The target is a WYL domain-containing protein from Pseudomonadota, and the sequence shown may be only one domain of it: MPTKILLEAIARKNCIEAVYNRSAVKLAPHILYTRHGEIYLDAVTMAREGKPPREVKIGSFKVTGLSEVALAPDGFRTQPVFEPEAERYAGVTLFAIEP

The binder is a 90-residue minibinder, and the first working design was: MDREERKRAVEVLIDALDIIIRFKAFKRLGKEGSERRIEQAVKKIREKFERHKISEDAKEIIQRIIDELRNGKNLNDVIKEIFKFIEEFE

A model of the two together, with the target as the first chain:
């Protein structure tokens, strides 16, 4: 489980690189939380298969589905699309990015 | 504190976060045994900071975190405090 790398990335505001659903992704991780007994990461996708997304949005990634997780040198700032008060995080947040 | 000391302090603090997050996740699943798990977490944190050459300021911060865990401080508050110290050292 790549929790140490994800925690480091959230704490230091670094992107990560990983494989999810057989696609290479670069993510800006914002929050770890639990859902139905699983740990999830909500992150902004910065690139998929080397290409930037059409729009900036928060995605949910099951942590056990992330492979080849590595800390990227790219920094990021907390994204406005991240809603820390969203109901899905209420009472189940493990670690969240600072504004 | 020099650059390498800051880096080592951050590594120890991130290790502490990982230990606390795993403890928090385990506790949320309804498992008791928290006192033994707290002492295991404290032991792991102490081993990390004692093996690194970190500044006395960083050692004091880590000792405070250990004391807070033993005193039953709210884990969300401990986690936020660690996060702030990591930002301070970077």
């Amino acid at each position: 489980m790549p929790t140490k790398i994800l925690l480091e990335a959230i704490a230091r505001k670094n992107c990560i690189e990983a494989v999810y659903n057989r696609s290479a992704v670069k993510l800006a991780p914002h929050i770890l939380y639990t859902r139905h007994g699983e740990i999830y990461l909500d992150a902004v996708t910065m690139a998929r298969e080397g290409k930037p997304p059409r729009e900036v949005k928060i995605g949910s990634f099951k942590v056990t589905g992330l492979s080849e997780v590595a800390l990227a040198p790219d920094g990021f700032r907390t994204q406005p699309v991240f809603e820390p008060e969203a109901e899905r995080y209420a009472g189940v947040t493990l670690f969240a990015i600072e504004p | 504190m020099d650059r390498e000391e800051r880096k080592r302090a951050v590594e120890v603090l991130i290790d502490a976060l990982d230990i606390i997050i795993r403890f928090k996740a385990f506790k949320r699943l309804g498992k008791e045994g928290s006192e033994r798990r707290i002492e295991q977490a404290v032991k792991k944190i102490r081993e990390k900071f004692e093996r690194h050459k970190i500044s006395e300021d960083a050692k004091e911060i880590i000792q405070r975190i250990i004391d807070e865990l033993r005193n039953g401080k709210n884990l969300n508050d401990v986690i936020k405090e660690i996060f702030k110290f990591i930002e301070e050292f970077e």

Everything below, structures and binding outcomes alike, was computed from modelled interfaces; nothing was measured.

The first variant carried Arg28Val/Ile79Phe/Phe83Ile. In the working design, Arg28 on the binder's first helix lay against the target's loop residue Val92. Ile79 and Phe83, both on the fourth helix, packed on the target's Phe95, and Phe83 also reached the target's Ala11. With the working design as the point of comparison, the predicted binding outcome was a loss. The model gave no trustworthy placement for the new side chains, so the contacts do not explain the result. All three edits kept or added greasy character, and nothing here shows which of them did the harm. The working design stayed as it was.

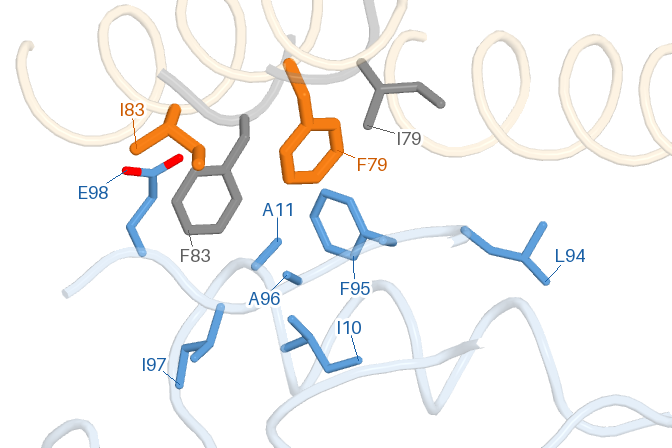
Close-up of Arg28Val/Ile79Phe/Phe83Ile at positions 79 and 83, with the variant laid onto the earlier design's pose; old side chains are gray, new ones orange, and target residues, including Ala11, Leu94 and Phe95, blue. Dashes in these pictures mark polar contacts in a single prediction; the description keeps to bonds found in a majority of the models.

The next variant paired Asp15Gln with Leu17Met, both on the binder's first helix. Asp15 had formed a salt bridge with the target's Lys4, and Leu17 had packed on the target's Leu7; both target residues are helical. In this model, the pair appeared to leave the binder worse at binding the target. No reliable pose came with it. One plausible reason is charge: glutamine is neutral, so it cannot replace aspartate's salt bridge to Lys4. Leu17Met changed at the same time, however, and may have contributed. The working design was kept.

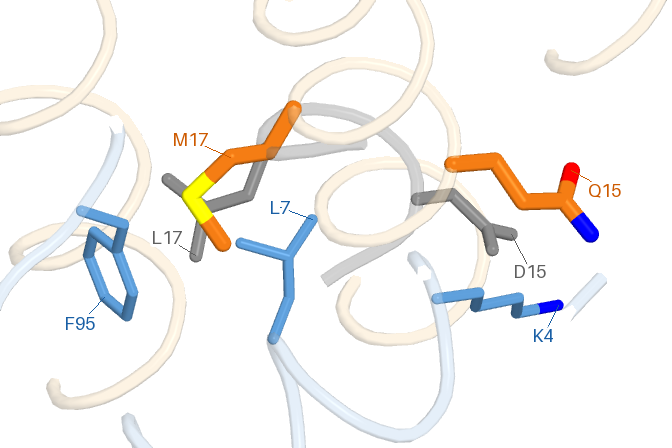
Close-up of Asp15Gln and Leu17Met, with target residues Lys4, Leu7 and Phe95.

Lys80Arg/Phe83Ile came next, both on the fourth helix. Lys80 had no steady contact with the target, while Phe83 packed on the target's Ala11 and Phe95. Set against the working design, this variant was predicted to be better. Arg80 still had no steady contact, and Ile83 kept both of the old ones. Elsewhere, the binder's Ile21 now reached Phe95, the side chain of Arg28 hydrogen-bonded to the backbone of Val92, and Lys24 moved its hydrogen bond from the backbone of Thr93 to that of Leu94. Isoleucine is smaller than phenylalanine but still greasy, which may be why it suited this patch, though the two edits cannot be separated. The pair was carried forward.

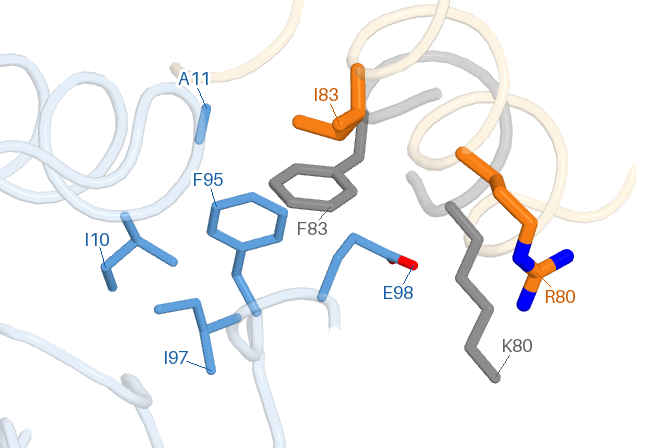
Close-up of Lys80Arg and Phe83Ile, with target residues Ala11, Phe95 and Glu98 among those drawn.

The following variant held four edits, Asp18Glu/Arg28Met/Leu29Thr/Ile79Trp. Asp18 had packed on the target's Lys4 and Leu7. Arg28 had lain against Thr34 and Val92 while its side chain hydrogen-bonded to the backbone of Val92 and Thr93. Leu29 had touched Gly37, in a target loop, and Ile79 had packed on Phe95. Predicted binding deteriorated sharply versus the working design. The new side chains could not be placed with confidence. Threonine is smaller and more polar than leucine, so Leu29Thr may have weakened a greasy contact, but any of the four could be to blame. None was kept.

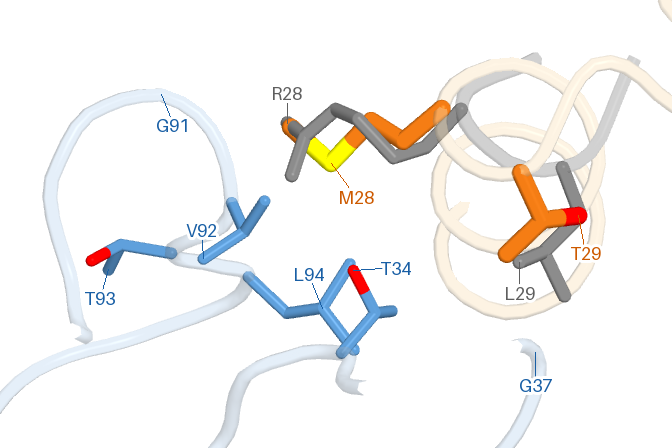
Close-up of Arg28Met and Leu29Thr, with target residues Thr34, Gly37, Val92 and Thr93 among those drawn.

Then came Leu17Glu/Asp18Phe/Glu90Trp. Leu17 now packed on the target's Phe95, Asp18 on Lys4 and Leu7, and Glu90, in the loop at the binder's end, both packed on and formed a salt bridge with the target's helical Arg12. When assessed, the binder was predicted to underperform the working design by a wide margin. The interface was no longer modelled reliably. Leu17Glu would set a charged group where a greasy one had met Phe95, a likely handicap, although the other two edits also removed negative charge near Lys4 and Arg12. The working design did not change.

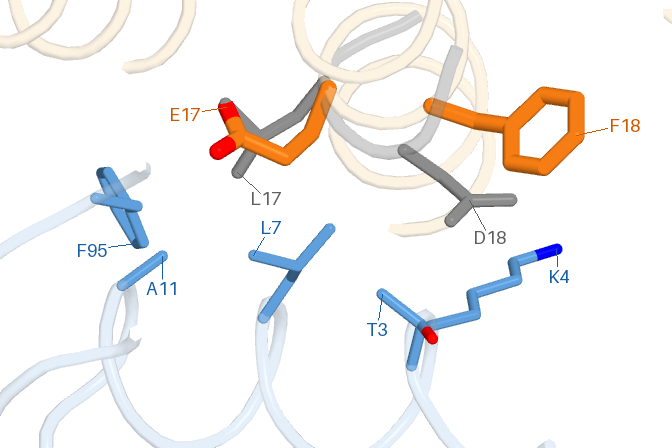
Close-up of Leu17Glu and Asp18Phe, with the variant laid onto the earlier design's pose and target residues Lys4, Leu7 and Phe95 among those drawn.

Consider Asp15Thr/Asp18Pro/Ile21Lys, all on the first helix. Asp15 held its salt bridge with the target's Lys4, Asp18 packed on Lys4 and Leu7, and Ile21 sat against Leu7, Leu94 and Phe95. The combination was predicted to worsen binding severely, and the model offered no dependable view of the altered contacts. Proline generally disrupts the middle of a helix, so Asp18Pro could have disturbed the very segment that carries these residues. That remains an inference, since the other two edits also changed charge at the interface. The design was not updated.

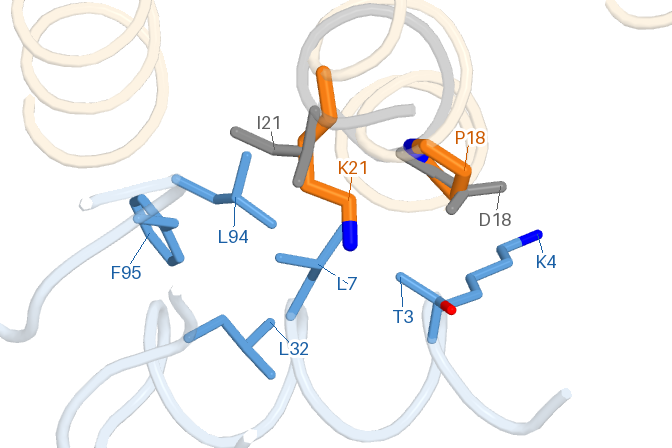
Close-up of Asp18Pro and Ile21Lys, with the variant laid onto the earlier design's pose and target residues Lys4, Leu7, Leu94 and Phe95 among those drawn.

Another four-part variant combined Ile14Thr/Asp18Leu/Ile20Val/Arg22Asn, again along the first helix. Ile14 had packed on the target's Lys4 and Glu8, and Asp18 on Lys4 and Leu7. Ile20 had no steady contact, and Arg22 only grazed the target's Met1 and Thr3. Relative to the working design, the predicted outcome was a heavy loss. Once more the new contacts could not be read. Asp18Leu gave up a negative charge beside Lys4, which may have mattered, but the variant does not isolate it. The working design stood.

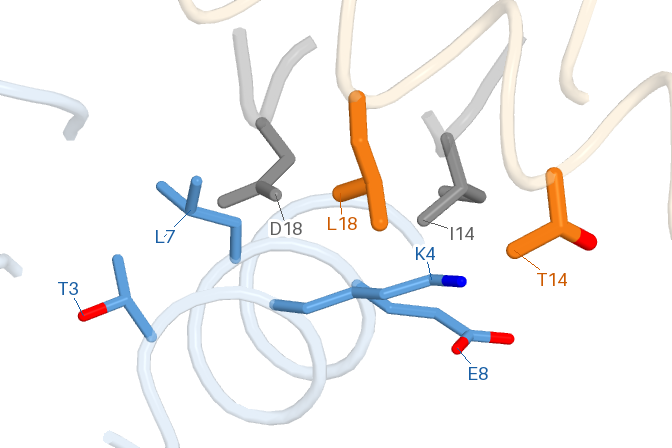
Close-up of Ile14Thr and Asp18Leu, with target residues Thr3, Lys4, Leu7 and Glu8.

The variant after that brought together Asp15Glu/Asp18Ser/Lys24Asn/Leu29Met. Asp15 had its salt bridge with the target's Lys4, and Asp18 its contacts with Lys4 and Leu7. Lys24 packed on Leu94 and hydrogen-bonded through its side chain to that residue's backbone, while Leu29 touched Gly37. In this model, the four edits appeared to leave the binder far worse at binding the target, again without a pose worth interpreting. Asparagine is much shorter than lysine, so Lys24Asn may have failed to reach the strand. Asp15Glu kept its charge, yet its own effect cannot be told apart from the rest. All four were dropped.

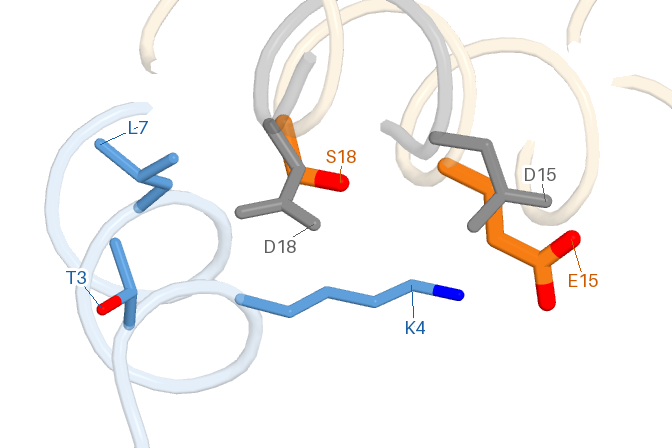
Close-up of Asp15Glu and Asp18Ser, with the variant laid onto the earlier design's pose and target residues Thr3, Lys4 and Leu7.

Arg22Asn was then tried alone. Arg22, on the first helix, made only faint contact with the target's Met1 and Thr3. Compared with the working design, the single edit was predicted to be better. The new Asn22 formed a hydrogen bond with Thr3, and its small polar side chain plausibly suits that polar neighbor. Because nothing else changed, the predicted gain belongs to this edit. It also suggests that Arg22Asn was not, by itself, what spoiled the earlier four-part variant built on the same working design. Asn22 was carried forward.

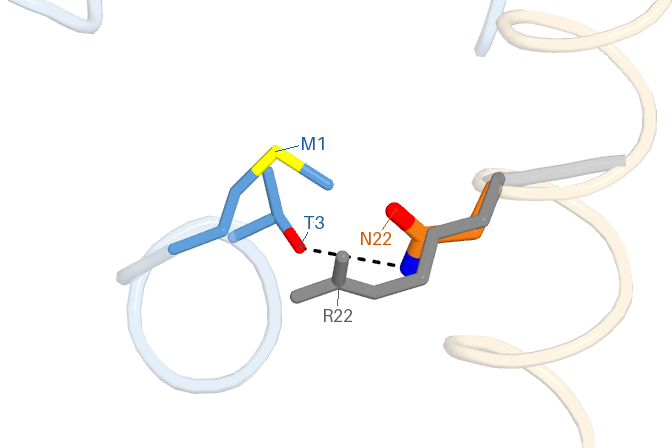
Close-up of Arg22Asn, with target residues Met1 and Thr3.

Next were Ile21Phe/Lys31Ile/Ile79Phe. Ile21 had packed on the target's Leu7, Leu94 and Phe95, and Ile79 on Phe95; Lys31, in a loop of the binder, had no steady contact. Predicted binding improved greatly over the working design. Phe21 kept all three of its old contacts and added Thr3 and Leu32, while Phe79 stayed on Phe95 and Ile31 remained without a steady partner. Side-chain hydrogen bonds also appeared from Lys24 to the backbone of Thr93 and from Arg28 to the backbone of Gly91. The larger aromatic ring at position 21 probably covered more of the greasy patch, although the credit is shared among three edits. All three were kept.

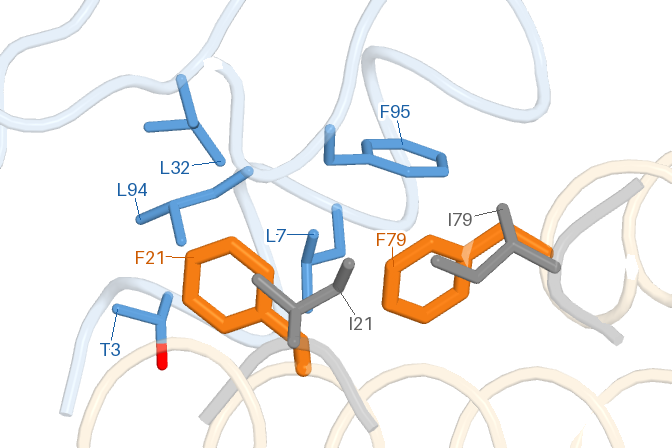
Close-up of Ile21Phe and Ile79Phe, with target residues Thr3, Leu7, Leu32, Leu94 and Phe95.

Arg28Phe/Phe79Tyr followed. Arg28 packed on the target's Thr34, Val92 and Leu94, and its side chain hydrogen-bonded to the backbone of Gly91 and Val92. Phe79 packed on Phe95. The assessed binder was predicted to fall far short of the working design. No firm pose was available to show why. Tyrosine adds a polar hydroxyl to the ring that had faced Phe95, which may be unwelcome there, but Arg28Phe could equally be responsible. Both positions kept their earlier residues.

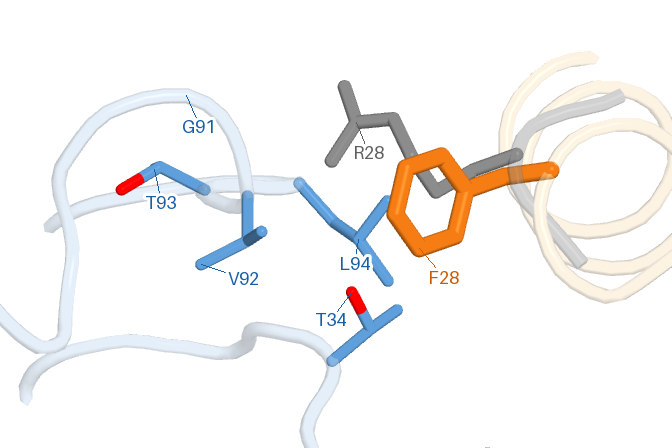
Close-up of Arg28Phe, with target residues Thr34, Gly91, Val92, Thr93 and Leu94.

The next variant set Arg28Val beside Glu87Lys. Arg28 had the packing and backbone hydrogen bonds just described, and Glu87, on the fourth helix, had no steady contact. Taken together, these edits were predicted to improve binding. Val28 still packed on the target's Thr34, Val92 and Leu94, though the arginine's hydrogen bonds were gone. Lys87 came near the target's Lys13, a pairing of like charges. Phe21 gained contact with Ile39, while Asp18 lost a hydrogen bond to Thr3. Valine's compact, greasy side chain may suit the neighboring Val92 and Leu94, but the gain cannot be assigned to it alone. Arg28Val had also been part of the first, losing variant, in a different background. Both edits were carried forward.

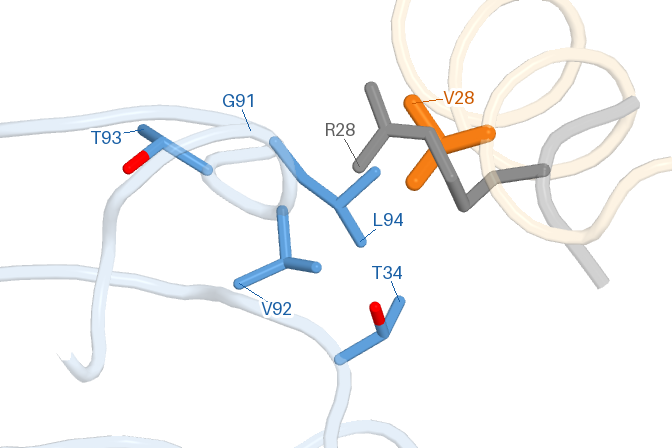
Close-up of Arg28Val, with target residues Thr34, Gly91, Val92, Thr93 and Leu94.

Val10Ile/Ile14Thr was tried next, on the first helix. Val10 had only brushed the target's Arg12, and Ile14 had packed on Lys4 and Glu8. Measured against the working design, the predicted outcome was a large loss. Here the contacts could be read. Ile10 had no steady partner, and Thr14 kept Lys4 but lost Glu8. Leu17 no longer reached Phe95, Asp18 no longer packed on Leu7, and Lys24 lost its hydrogen bond to the backbone of Thr93. Two contacts were gained, a hydrogen bond from Asp18 to Thr3 and a salt bridge from Arg80 to the target's Glu98. Threonine is smaller and more polar than isoleucine, which may have loosened the packing at position 14. The pair was set aside.

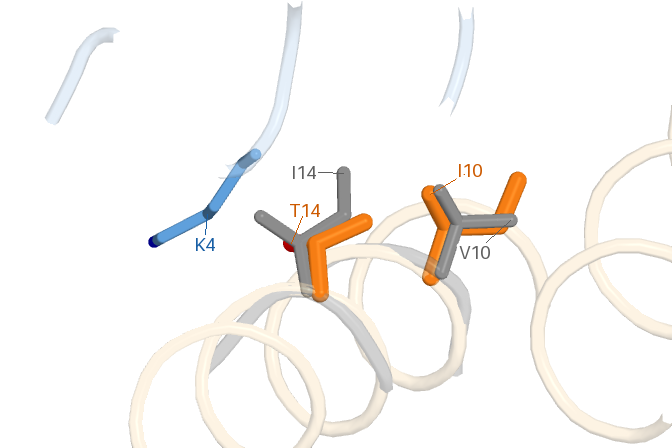
Close-up of Val10Ile and Ile14Thr, with the old binder laid onto the new pose and target residue Lys4.

Leu17Val/Asp18Gln/Lys24Arg/Ala25Leu then altered four neighbors on the first helix. Leu17 had packed on the target's Leu7 and Phe95, and Asp18 on Lys4 and Leu7. Lys24 had packed on Leu94, with side-chain hydrogen bonds to the backbone of Thr93 and Leu94, and Ala25 had also touched Leu94. In this model, the variant appeared much worse at binding the target, and its interface could not be resolved. Glutamine lacks aspartate's negative charge, a probable cost beside Lys4, but the other three edits may matter as much. The working design was retained.

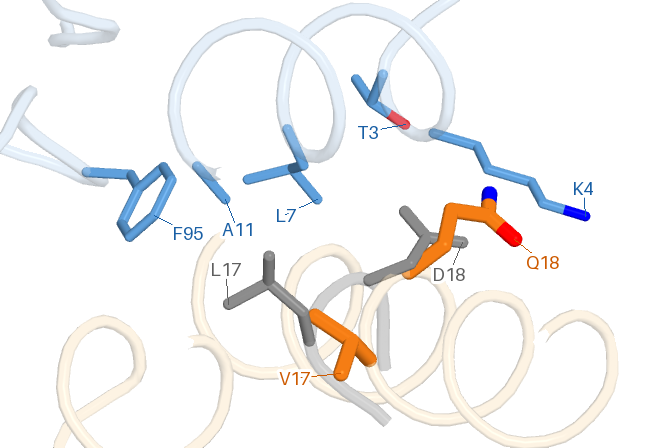
Close-up of Leu17Val and Asp18Gln, with target residues Lys4, Leu7 and Phe95 among those drawn.

A further set was Val10Ile/Glu11Ser/Ala25Thr/Ile38Arg. Val10 grazed the target's Arg12 and Ala25 packed on Leu94, while Glu11 on the first helix and Ile38 on the second had no steady contact. Against the working design, the four edits were predicted to be better. Ile10 now packed on Arg12 and Thr25 kept Leu94; Ser11 and Arg38 still met nothing steadily. Isoleucine's slightly greater size may have helped it reach Arg12, but the contacts explain only part of the result and no edit can be singled out. All four entered the working design.

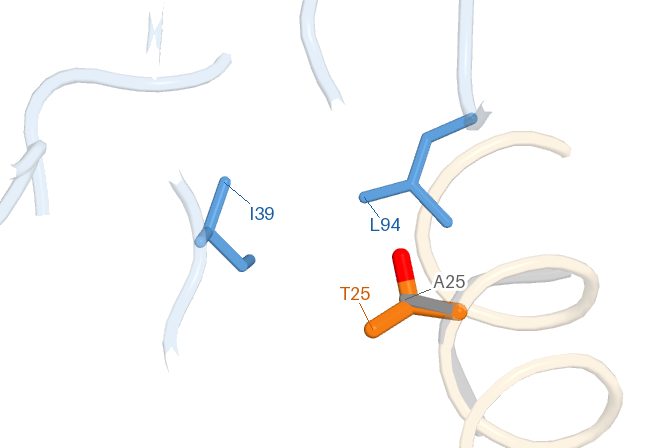
Close-up of Ala25Thr, with target residues Ile39 and Leu94.

Ile14Leu/Arg80Asp/Glu90Gly came after. Ile14 packed on the target's Lys4 and Glu8, Arg80 made slight contact with Glu98, and Glu90 packed on and formed a salt bridge with Arg12. Predicted binding deteriorated versus the working design. Leu14 kept both contacts, Asp80 had none, and Gly90 merely grazed Arg12. Ile10 lost Arg12, and both Leu17 and Phe21 lost Phe95. There were gains too: Asp18 hydrogen-bonded to Thr3, Thr25 reached Ile39, and Lys87 formed a salt bridge with Glu98. Glycine has no side chain with which to hold Arg12, a reasonable partial explanation. None of the three edits was adopted.

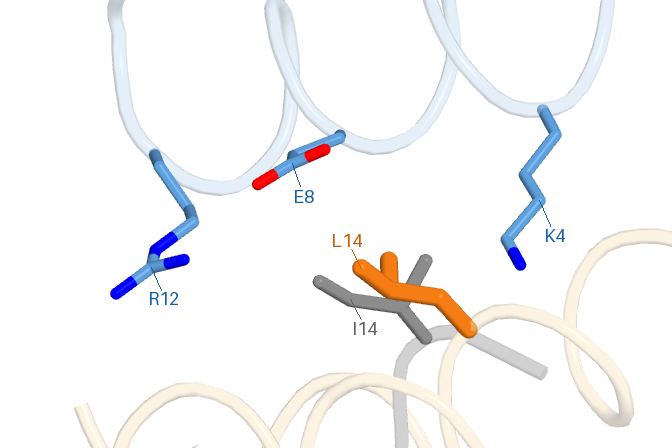
Close-up of Ile14Leu, with target residues Lys4, Glu8 and Arg12.

Arg80Lys was tested by itself. Arg80, on the fourth helix, touched the target's Glu98 only lightly. The binder was predicted to perform about like the working design. Lys80 made the same light contact, and both side chains are positively charged, which probably explains the small difference. The working design kept Arg80.

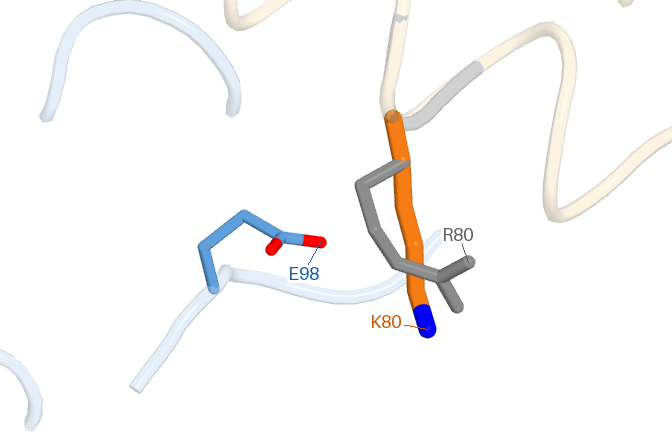
Close-up of Arg80Lys, with target residue Glu98.

The overall best was therefore the working design that took in Val10Ile/Glu11Ser/Ala25Thr/Ile38Arg, predicted to bind far better than the starting design: MDREERKRAISVLIDALDIIFNFKTFKVLGIEGSERRREQAVKKIREKFERHKISEDAKEIIQRIIDELRNGKNLNDVFREIIKFIKEFE

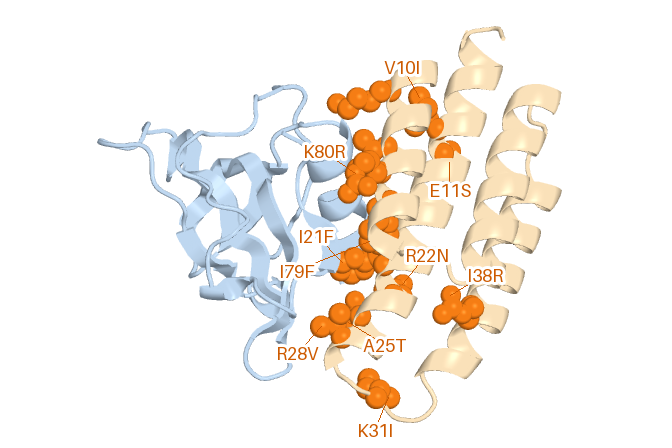
The whole final complex, with the target pale blue, the binder pale orange, and the side chains that differ from the starting design shown as orange spheres.

For this target, the predictions favor a first helix that combines a greasy stripe with well-placed charge. Phe21 is its center, covering the target's Thr3, Leu7, Leu32, Ile39, Leu94 and Phe95, so a large aromatic side chain seems to suit that position. Leu17 and Ile14 support it, and every replacement tried at either position sat in a losing variant. Position 28 appears to accept a compact greasy valine, whereas methionine and phenylalanine appeared only in losing combinations. On the fourth helix, Phe79 and Ile83 cover Phe95, and the tyrosine and tryptophan variants at position 79 also fared poorly.

Charge matters at the edges. Asp15 and Asp18 face Lys4, Glu90 pairs with Arg12, and Lys24 reaches the backbone of Thr93 and Leu94. No substitution at these four positions appeared in a winning variant, though every one was tested alongside other edits, so the case for keeping them is strong but not isolated. Only two edits were tested alone: Arg22Asn, whose small polar side chain meets Thr3 and was predicted to help, and Arg80Lys, which made little difference. The predictions therefore advise against placing charge in the greasy patch, proline within the first helix, or neutral residues where an acid meets Lys4 or Arg12.